Design review: a nanobody against ribosomal protein uS8

The target is bacterial uS8, an RNA-binding protein of the small ribosomal subunit.

Target sequence: MLTDPIADFLTRIRNAQNAGKASTFAPNSRIKIAIAEVLKNNKYISDYKVQDKKIEISFNKENIKLNLKRVSKPGQRIYVNNKNIPKVLSGMGIALLSTSEGIMTGKEAKKKNLGGELLCTVY

The binder is a 121-residue nanobody with this starting sequence: QWQLVESGGGLVQAGGSLRLSCTASGRISSSHVMGWYRQTAGNEREWVAFILSERSLRYADSVKGRFTISRDNAKNTVYLQMNSLKPEDTAVYYCARRGPSDNGNEEDLYWGQGTPVTVSS

Folding the sequences together gives this model.
Amino acid sequence: MLTDPIADFLTRIRNAQNAGKASTFAPNSRIKIAIAEVLKNNKYISDYKVQDKKIEISFNKENIKLNLKRVSKPGQRIYVNNKNIPKVLSGMGIALLSTSEGIMTGKEAKKKNLGGELLCTVY
Amino acid sequence: QWQLVESGGGLVQAGGSLRLSCTASGRISSSHVMGWYRQTAGNEREWVAFILSERSLRYADSVKGRFTISRDNAKNTVYLQMNSLKPEDTAVYYCARRGPSDNGNEEDLYWGQGTPVTVSS
Repeated sequence: MLTDPIADFLTRIRNAQNAGKASTFAPNSRIKIAIAEVLKNNKYISDYKVQDKKIEISFNKENIKLNLKRVSKPGQRIYVNNKNIPKVLSGMGIALLSTSEGIMTGKEAKKKNLGGELLCTVY
Repeated sequence: QWQLVESGGGLVQAGGSLRLSCTASGRISSSHVMGWYRQTAGNEREWVAFILSERSLRYADSVKGRFTISRDNAKNTVYLQMNSLKPEDTAVYYCARRGPSDNGNEEDLYWGQGTPVTVSS
């Protein structure tokens, strides 16, 4: 049983990319799909696909090497308002939030005046 | 510790061009993510661009189409070609390297001392 499915997902992505694998799989969820979309749009992964109960993450050699940090955890949830959303590496990286309007980047959340749970940072 | 030294800043008229250079004291390898930031008086530093390779680079929206980042690892140098400069581009420009790439949780940047750029109208 996974106590932190998001942390497991991020670890699978990090390990697969570091190992030079073409792809990796994880159990599917809506949060993981939202995370994968952000990673694809920022060139950290090449693509993702949902098949049955799994999400497949694909890489190629042009993807930027990831640094992924799980921030909010089931044992210690971290919430931010729109004014204290962290800037990751002064704008180079991305904060991912779970908001009342869905999973989005910190930049999107700030534009919409939304706060939420700080899920992870990527750079 | 690594040192980064920027050069090429100066005074230029709006619409003009400058090429900034950043030379590292340590070897730059293909695994190092290098970038440029800038800071105006009274404001936070702003990310401008980063580069891993010619096929793996990103630009801030404010400079996209006008600025080009490149690197020459044999010369331990990163460049920022700035074209169609605007008064809003006036800032101190800093070269940066992302910290150890295998740290996972490292968010530190290695910084240069900066090179001032002034764009007059």

The site on the target combines strand residues, including I78, L118 and the terminal Y123, with loops carrying Y44, I64 to L66, V71 and much of the stretch from P86 to M92. Numbering runs sequentially along each chain and follows no antibody scheme.

At the start, binder framework residues Y37 and W47 meet target L89 to M92. CDR2 lies by target N42, E62, I64 and M92, while CDR3 reaches target K65, L89 and Y123. Each variant is made from the best design so far, called the parent. Structures and binding changes alike reflect a model's assessment of each interface, and none is measured.

1. R58H, in CDR2, lowers the binder's predicted affinity. The arginine hydrogen-bonds to target N42 and to the backbone of target M92. Histidine may be too short to do the same, but the variant has no dependable pose in which to check. The starting design remains the parent.

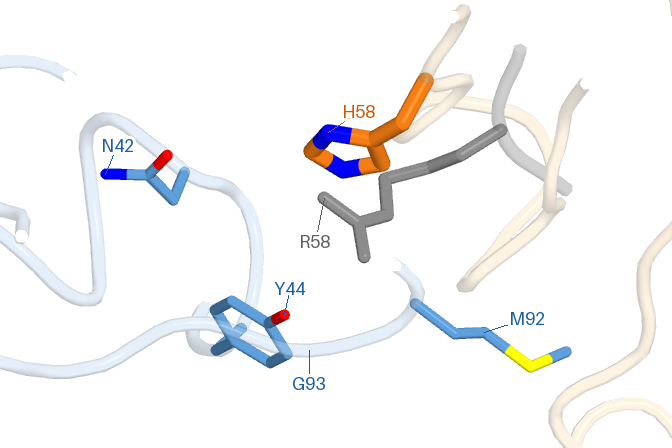
R58H near target N42, Y44 and M92, with the old side chain gray, the new one orange and target residues blue. The close-ups each come from a single predicted structure, whose polar contacts are dashed; the text goes by what most predictions agree on, which may be fewer bonds.

2. After S56Y in CDR2 and R98I in CDR3, the binder is expected to hold the target more loosely than the parent does. Binder S56 hydrogen-bonds to the backbone of target E62, while binder R98 bonds to the backbone of target K65 and rests against target Y123. Isoleucine cannot replace that bond, and tyrosine adds considerable bulk. With the variant's placement uncertain, neither swap can be singled out, and both are dropped.

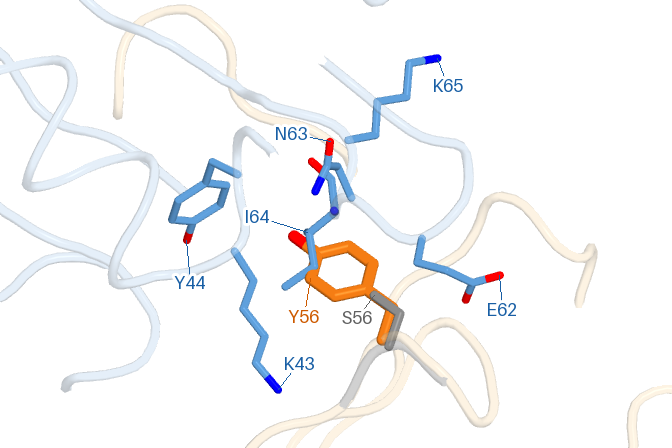
S56Y near target E62, I64 and K65, with the variant laid onto the parent's pose.

3. The variant with E107Q and L109V, both in CDR3, underperforms the parent in modelled binding. Binder E107 bonds to target Y123 through its own backbone, which glutamine could also do, and binder L109 lies against target L89. The lost charge or the shorter hydrophobic side chain could be responsible, but no reliable pose emerges to distinguish them. The parent stands.

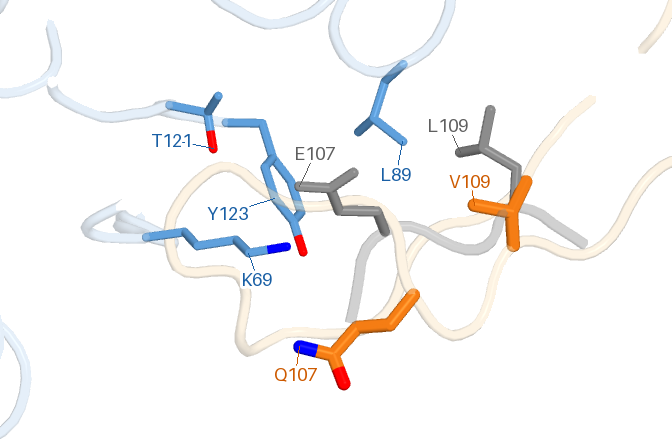
E107Q and L109V near target K69, L89 and Y123, overlaid on the parent's pose.

4. Together, R98L and E106F in CDR3 make the binder bind worse in the prediction. Leucine cannot supply the arginine's hydrogen bond to the backbone of target K65, and phenylalanine replaces a glutamate that only grazes target Y123. The new contacts are unresolved, so the cause stays open. Neither swap is kept.

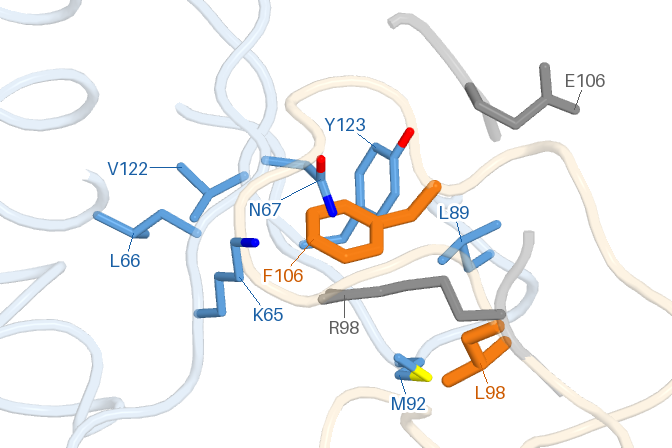
R98L and E106F near target K65, L89 and Y123, overlaid on the parent's pose.

5. Set against the parent, the S56G variant is predicted to bind tighter. The serine's bond to the backbone of target E62 disappears, and glycine makes no lasting contact. The pose shifts, also losing binder W47's backbone bond with target S90, binder R55's contact with target E62 and binder D102's salt bridge with target K65. These losses do not explain the gain, though glycine's flexibility may let CDR2 settle more comfortably. This variant becomes the parent.

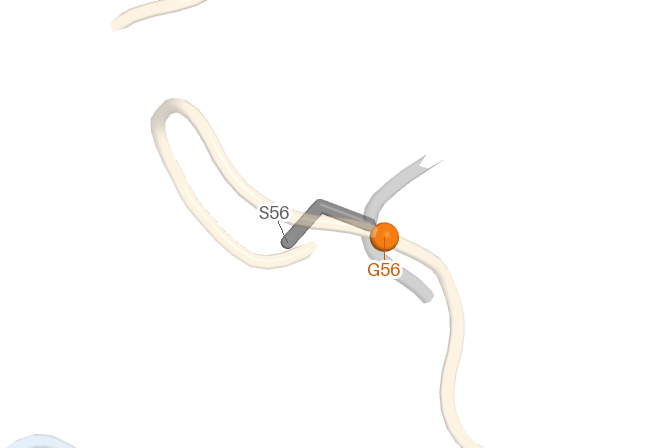
S56G, with the old binder laid onto the new pose and no target residue close enough to draw.

6. N105Y with D108M, both in CDR3, raises predicted affinity. Neither original residue engages the target consistently. Now binder Y105 lies against target P86 and L118, and binder M108 against target L89 and S90. As the pose moves, binder F50 gains target L89 while binder L109 loses it, and binder R58 reaches target I64 and the backbone of target K65. Covering more nonpolar surface plausibly helps, although the credit belongs to the pair. Both swaps carry forward.

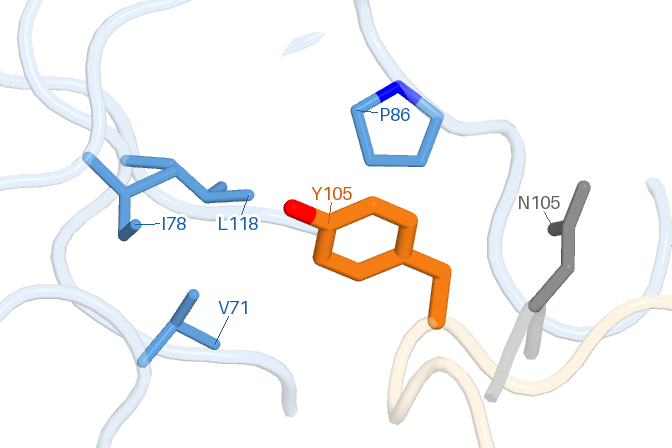
N105Y near target V71, I78, P86 and L118, with the old binder laid onto the new pose.

7. After S53R in CDR2 and R98V in CDR3, the modelled binder holds on about as tightly as the parent. Binder R53 brushes target N67, where serine had no stable contact. Binder V98 retains the arginine's contact with target L89 but gives up its hydrogen bond to target Y123. In the shifted pose, binder E54 forms a salt bridge with target K65, binder Y105 adds target V71, binder R58 trades target I64 and K65 for Y44, and binder F50 leaves target L89. Gains and losses appear to cancel, and the parent stays.

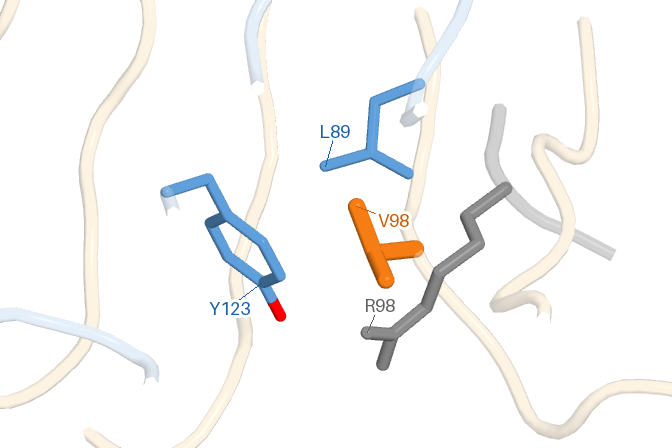
R98V beside target L89 and Y123.

8. The variant with E54G in CDR2 and R98V outperforms the parent in computed binding. Binder position 54 has no persistent contact before or after, and valine again keeps target L89 without the bond to target Y123. The pose shifts, with binder F50 and R58 changing contacts as in variant 7, while binder W47 now nestles against target G91 and bonds to its backbone. Since both variants contain R98V, the difference points to adding E54G or leaving out S53R, perhaps through loop flexibility. E54G and R98V join the parent.

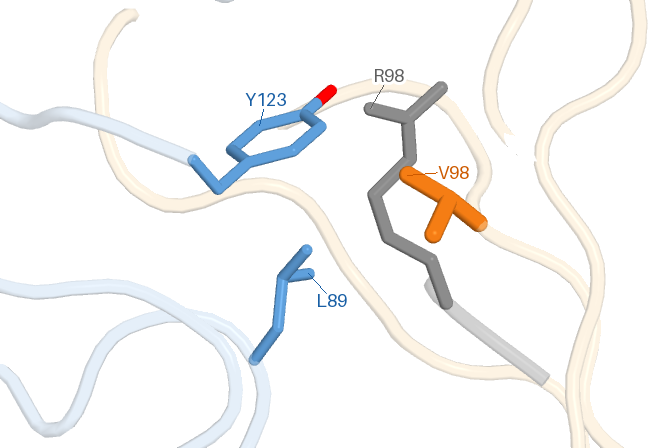
R98V with target L89 and Y123.

9. L57V in CDR2 and Y105E in CDR3 are predicted to make the binder bind worse. Binder position 57 skims target I64 either way. Binder Y105, which now covers target V71, I78 and L118, gives way to a glutamate whose backbone bonds to target K69, and binder E106 loses target P86. The likeliest cost is exchanging an aromatic ring for a charge beside a hydrophobic patch, though that swap is not tested alone. The parent is retained.

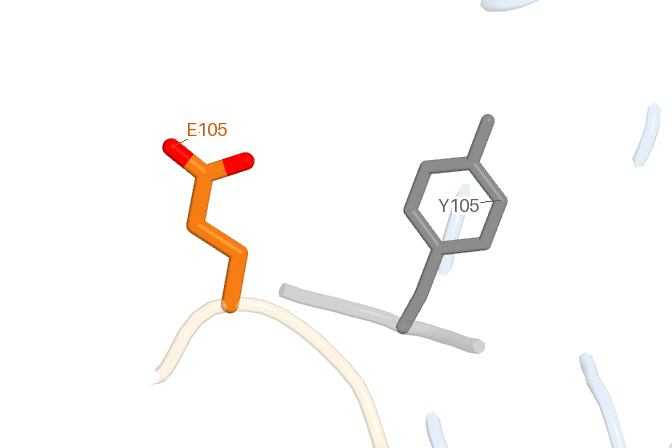
Y105E, with the old binder laid onto the new pose and no target residue near enough to show.

10. Compared with the parent, the variant with F50D and L57V in CDR2 is expected to bind far more weakly. Binder F50 sits against target M92, while binder L57 makes only glancing contact with target I64. The variant cannot be placed with confidence. Aspartate is a poor partner for methionine, which makes F50D the stronger suspect, and both swaps are discarded.

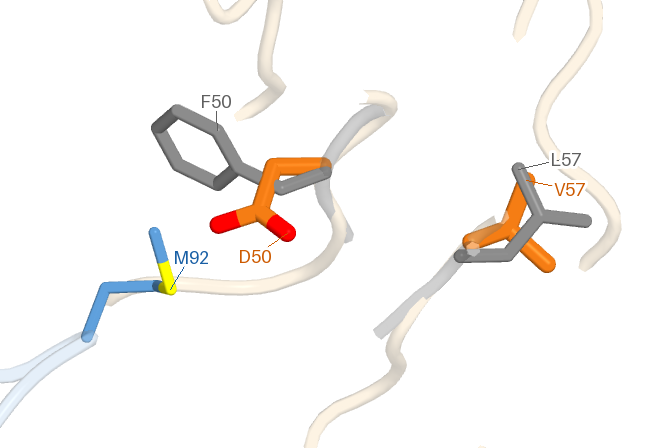
F50D and L57V with target M92, overlaid on the parent's pose.

11. F50W in CDR2 with E106L in CDR3 sharply lowers predicted affinity. In the parent, these positions touch target M92 and P86 respectively, but the variant yields no trustworthy pose. Tryptophan may be too large for the space beside the methionine, or leucine may unsettle CDR3. Neither swap carries forward.

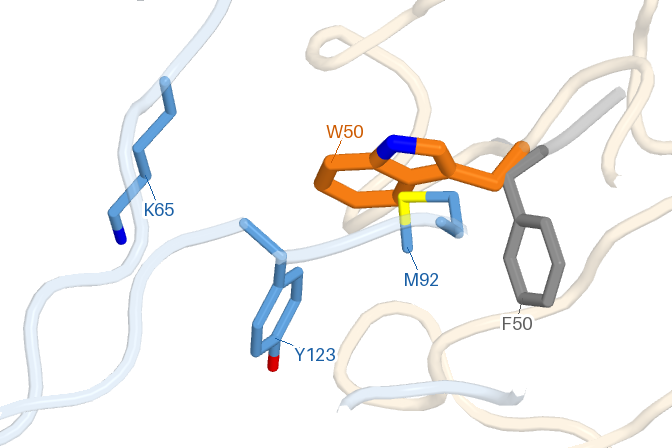
F50W near target K65, M92 and Y123.

12. After R58N, the binder is predicted to hold on far more loosely than the parent does. The arginine lies along target Y44 and hydrogen-bonds to the backbone of target Y123, whereas asparagine merely brushes target M92. Binder L52, Y105 and E106 also lose their respective contacts with target Y123, L118 and P86. Together with R58H, this suggests that arginine's reach, and perhaps its charge, helps seat the binder. R58 stays.

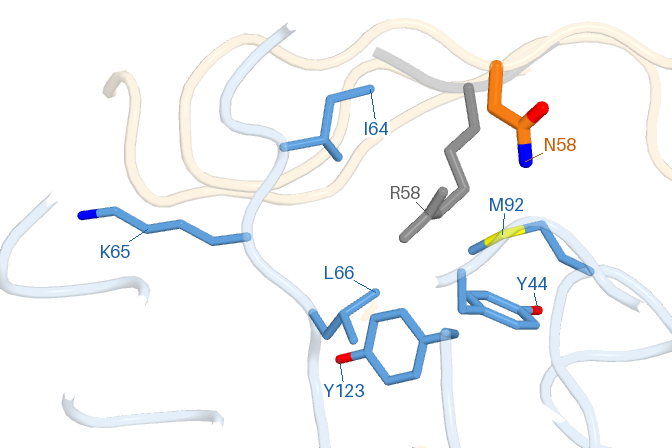
R58N near target Y44, M92 and Y123.

13. The V33F variant, altered in CDR1, falls far short of the parent in modelled binding. Valine scarcely reaches target Y123, and phenylalanine presses against it. However, binder L52 loses its contact with that tyrosine, and binder E107 loses its hydrogen bond to it. The new ring seems to displace more useful partners, so valine is kept.

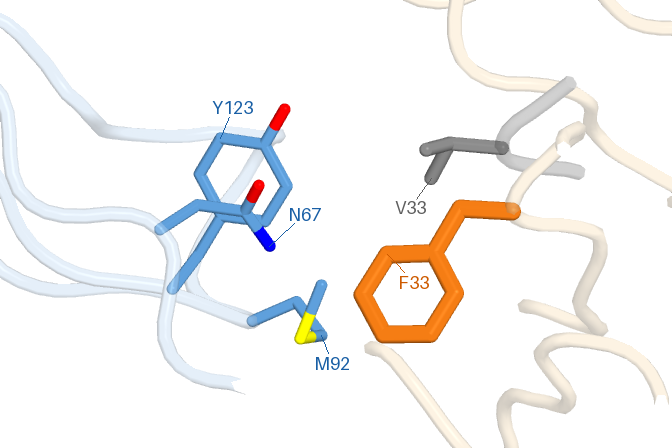
V33F near target N67, M92 and Y123.

14. L52M in CDR2 and L109F in CDR3 make computed binding much worse. Binder M52 keeps target Y123 and adds target M92, while binder F109 stays on target L89. Binder R58, Y105 and E107 gain target M92, P86 and V88 respectively, but E107 loses both its packing and its hydrogen bond with target Y123. That loss may outweigh the additions. The parent is unchanged.

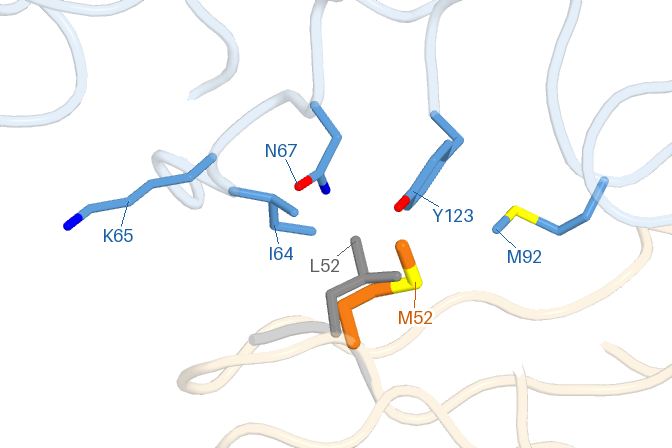
L52M near target I64, M92 and Y123.

15. Next to the parent, the variant with F50I and L109F is predicted to bind far more weakly. Binder I50 keeps target M92 and adds target L89, while binder F109 keeps target L89 and adds target S90. Binder R58 leaves target Y44 and gains target M92 and the K65 backbone, and binder E106 loses target P86. Binder E107 again gains target V88 and loses its bond to target Y123. The repetition suggests that the shared L109F disturbs CDR3, although no variant isolates it. Both swaps are dropped.

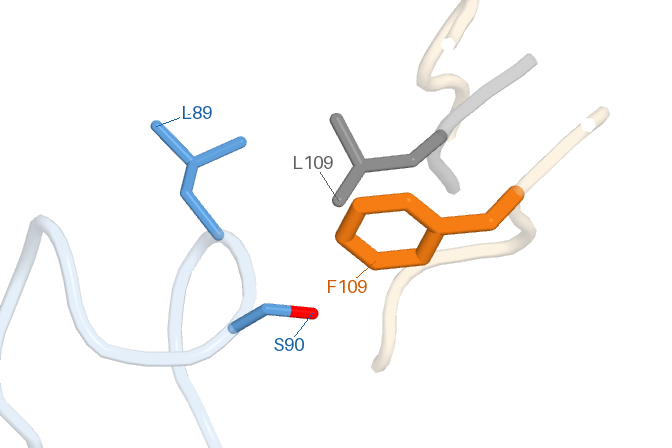
L109F beside target L89 and S90.

16. F50L with R58S, both in CDR2, greatly lowers expected affinity. Leucine replaces the ring against target M92, and serine is probably too short to reproduce the arginine's contacts with target Y44 and Y123. No convincing pose is found. The other swaps at binder position 58 suggest that losing arginine could be enough, leaving the effect of F50L unknown. The parent stands.

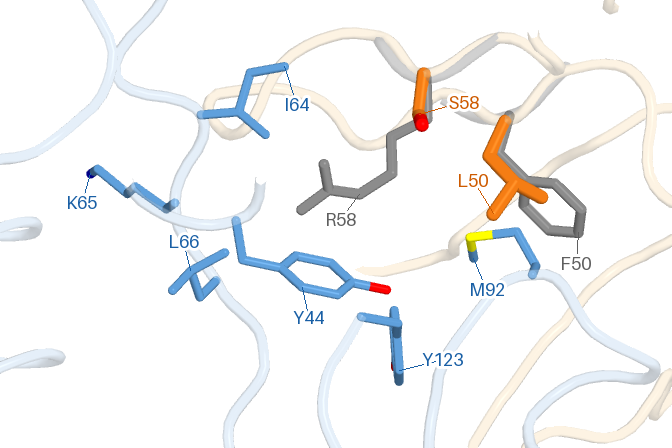
R58S and F50L near target Y44, M92 and Y123, overlaid on the parent's pose.

The best design is variant 8, which carries E54G, S56G, R98V, N105Y and D108M. Its predicted binding is far better than that of the starting design, and its interface is modelled with moderate confidence.

Final sequence: QWQLVESGGGLVQAGGSLRLSCTASGRISSSHVMGWYRQTAGNEREWVAFILSGRGLRYADSVKGRFTISRDNAKNTVYLQMNSLKPEDTAVYYCARVGPSDNGYEEMLYWGQGTPVTVSS

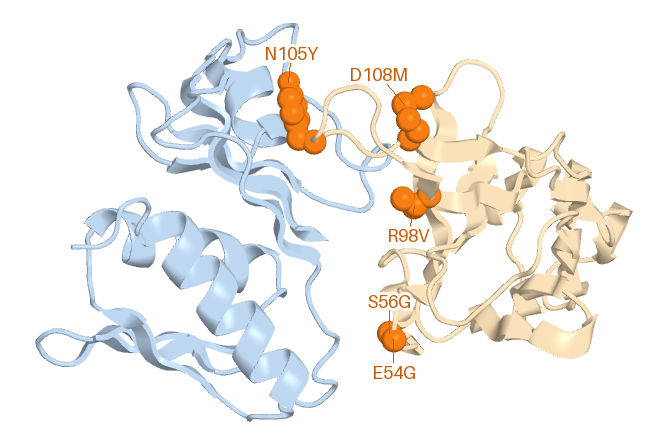
The final complex, with the target pale blue, the binder pale orange and side chains that differ from the start as orange spheres.

Against this target, the predictions favor hydrophobic cover supported by well-placed hydrogen bonds. An aromatic residue at binder position 105 suits target V71, I78 and L118. Aliphatic binder residues V98 and L109 suit target L89, and binder F50 suits target M92. The clearest single preference is arginine at binder position 58, spanning target Y44 and the Y123 backbone. Target Y123 also appears best served by binder L52 and a hydrogen-bonding E107, with a small residue at position 33.

The favored design has glycine at binder positions 54 and 56, possibly for loop freedom, and keeps binder E106 against target P86. Its framework contributes through Y37 and W47 along target L89 to M92, and through E44's salt bridge with target K87, although no swap tests these residues.

The predictions argue against shortening binder R58 or enlarging V33. Less directly, since the evidence comes from paired swaps, they also disfavor replacing F50, putting an acid at 105 or adding bulk at 109. Extra contacts are a poor trade in these models when they break up the arrangement around target Y123.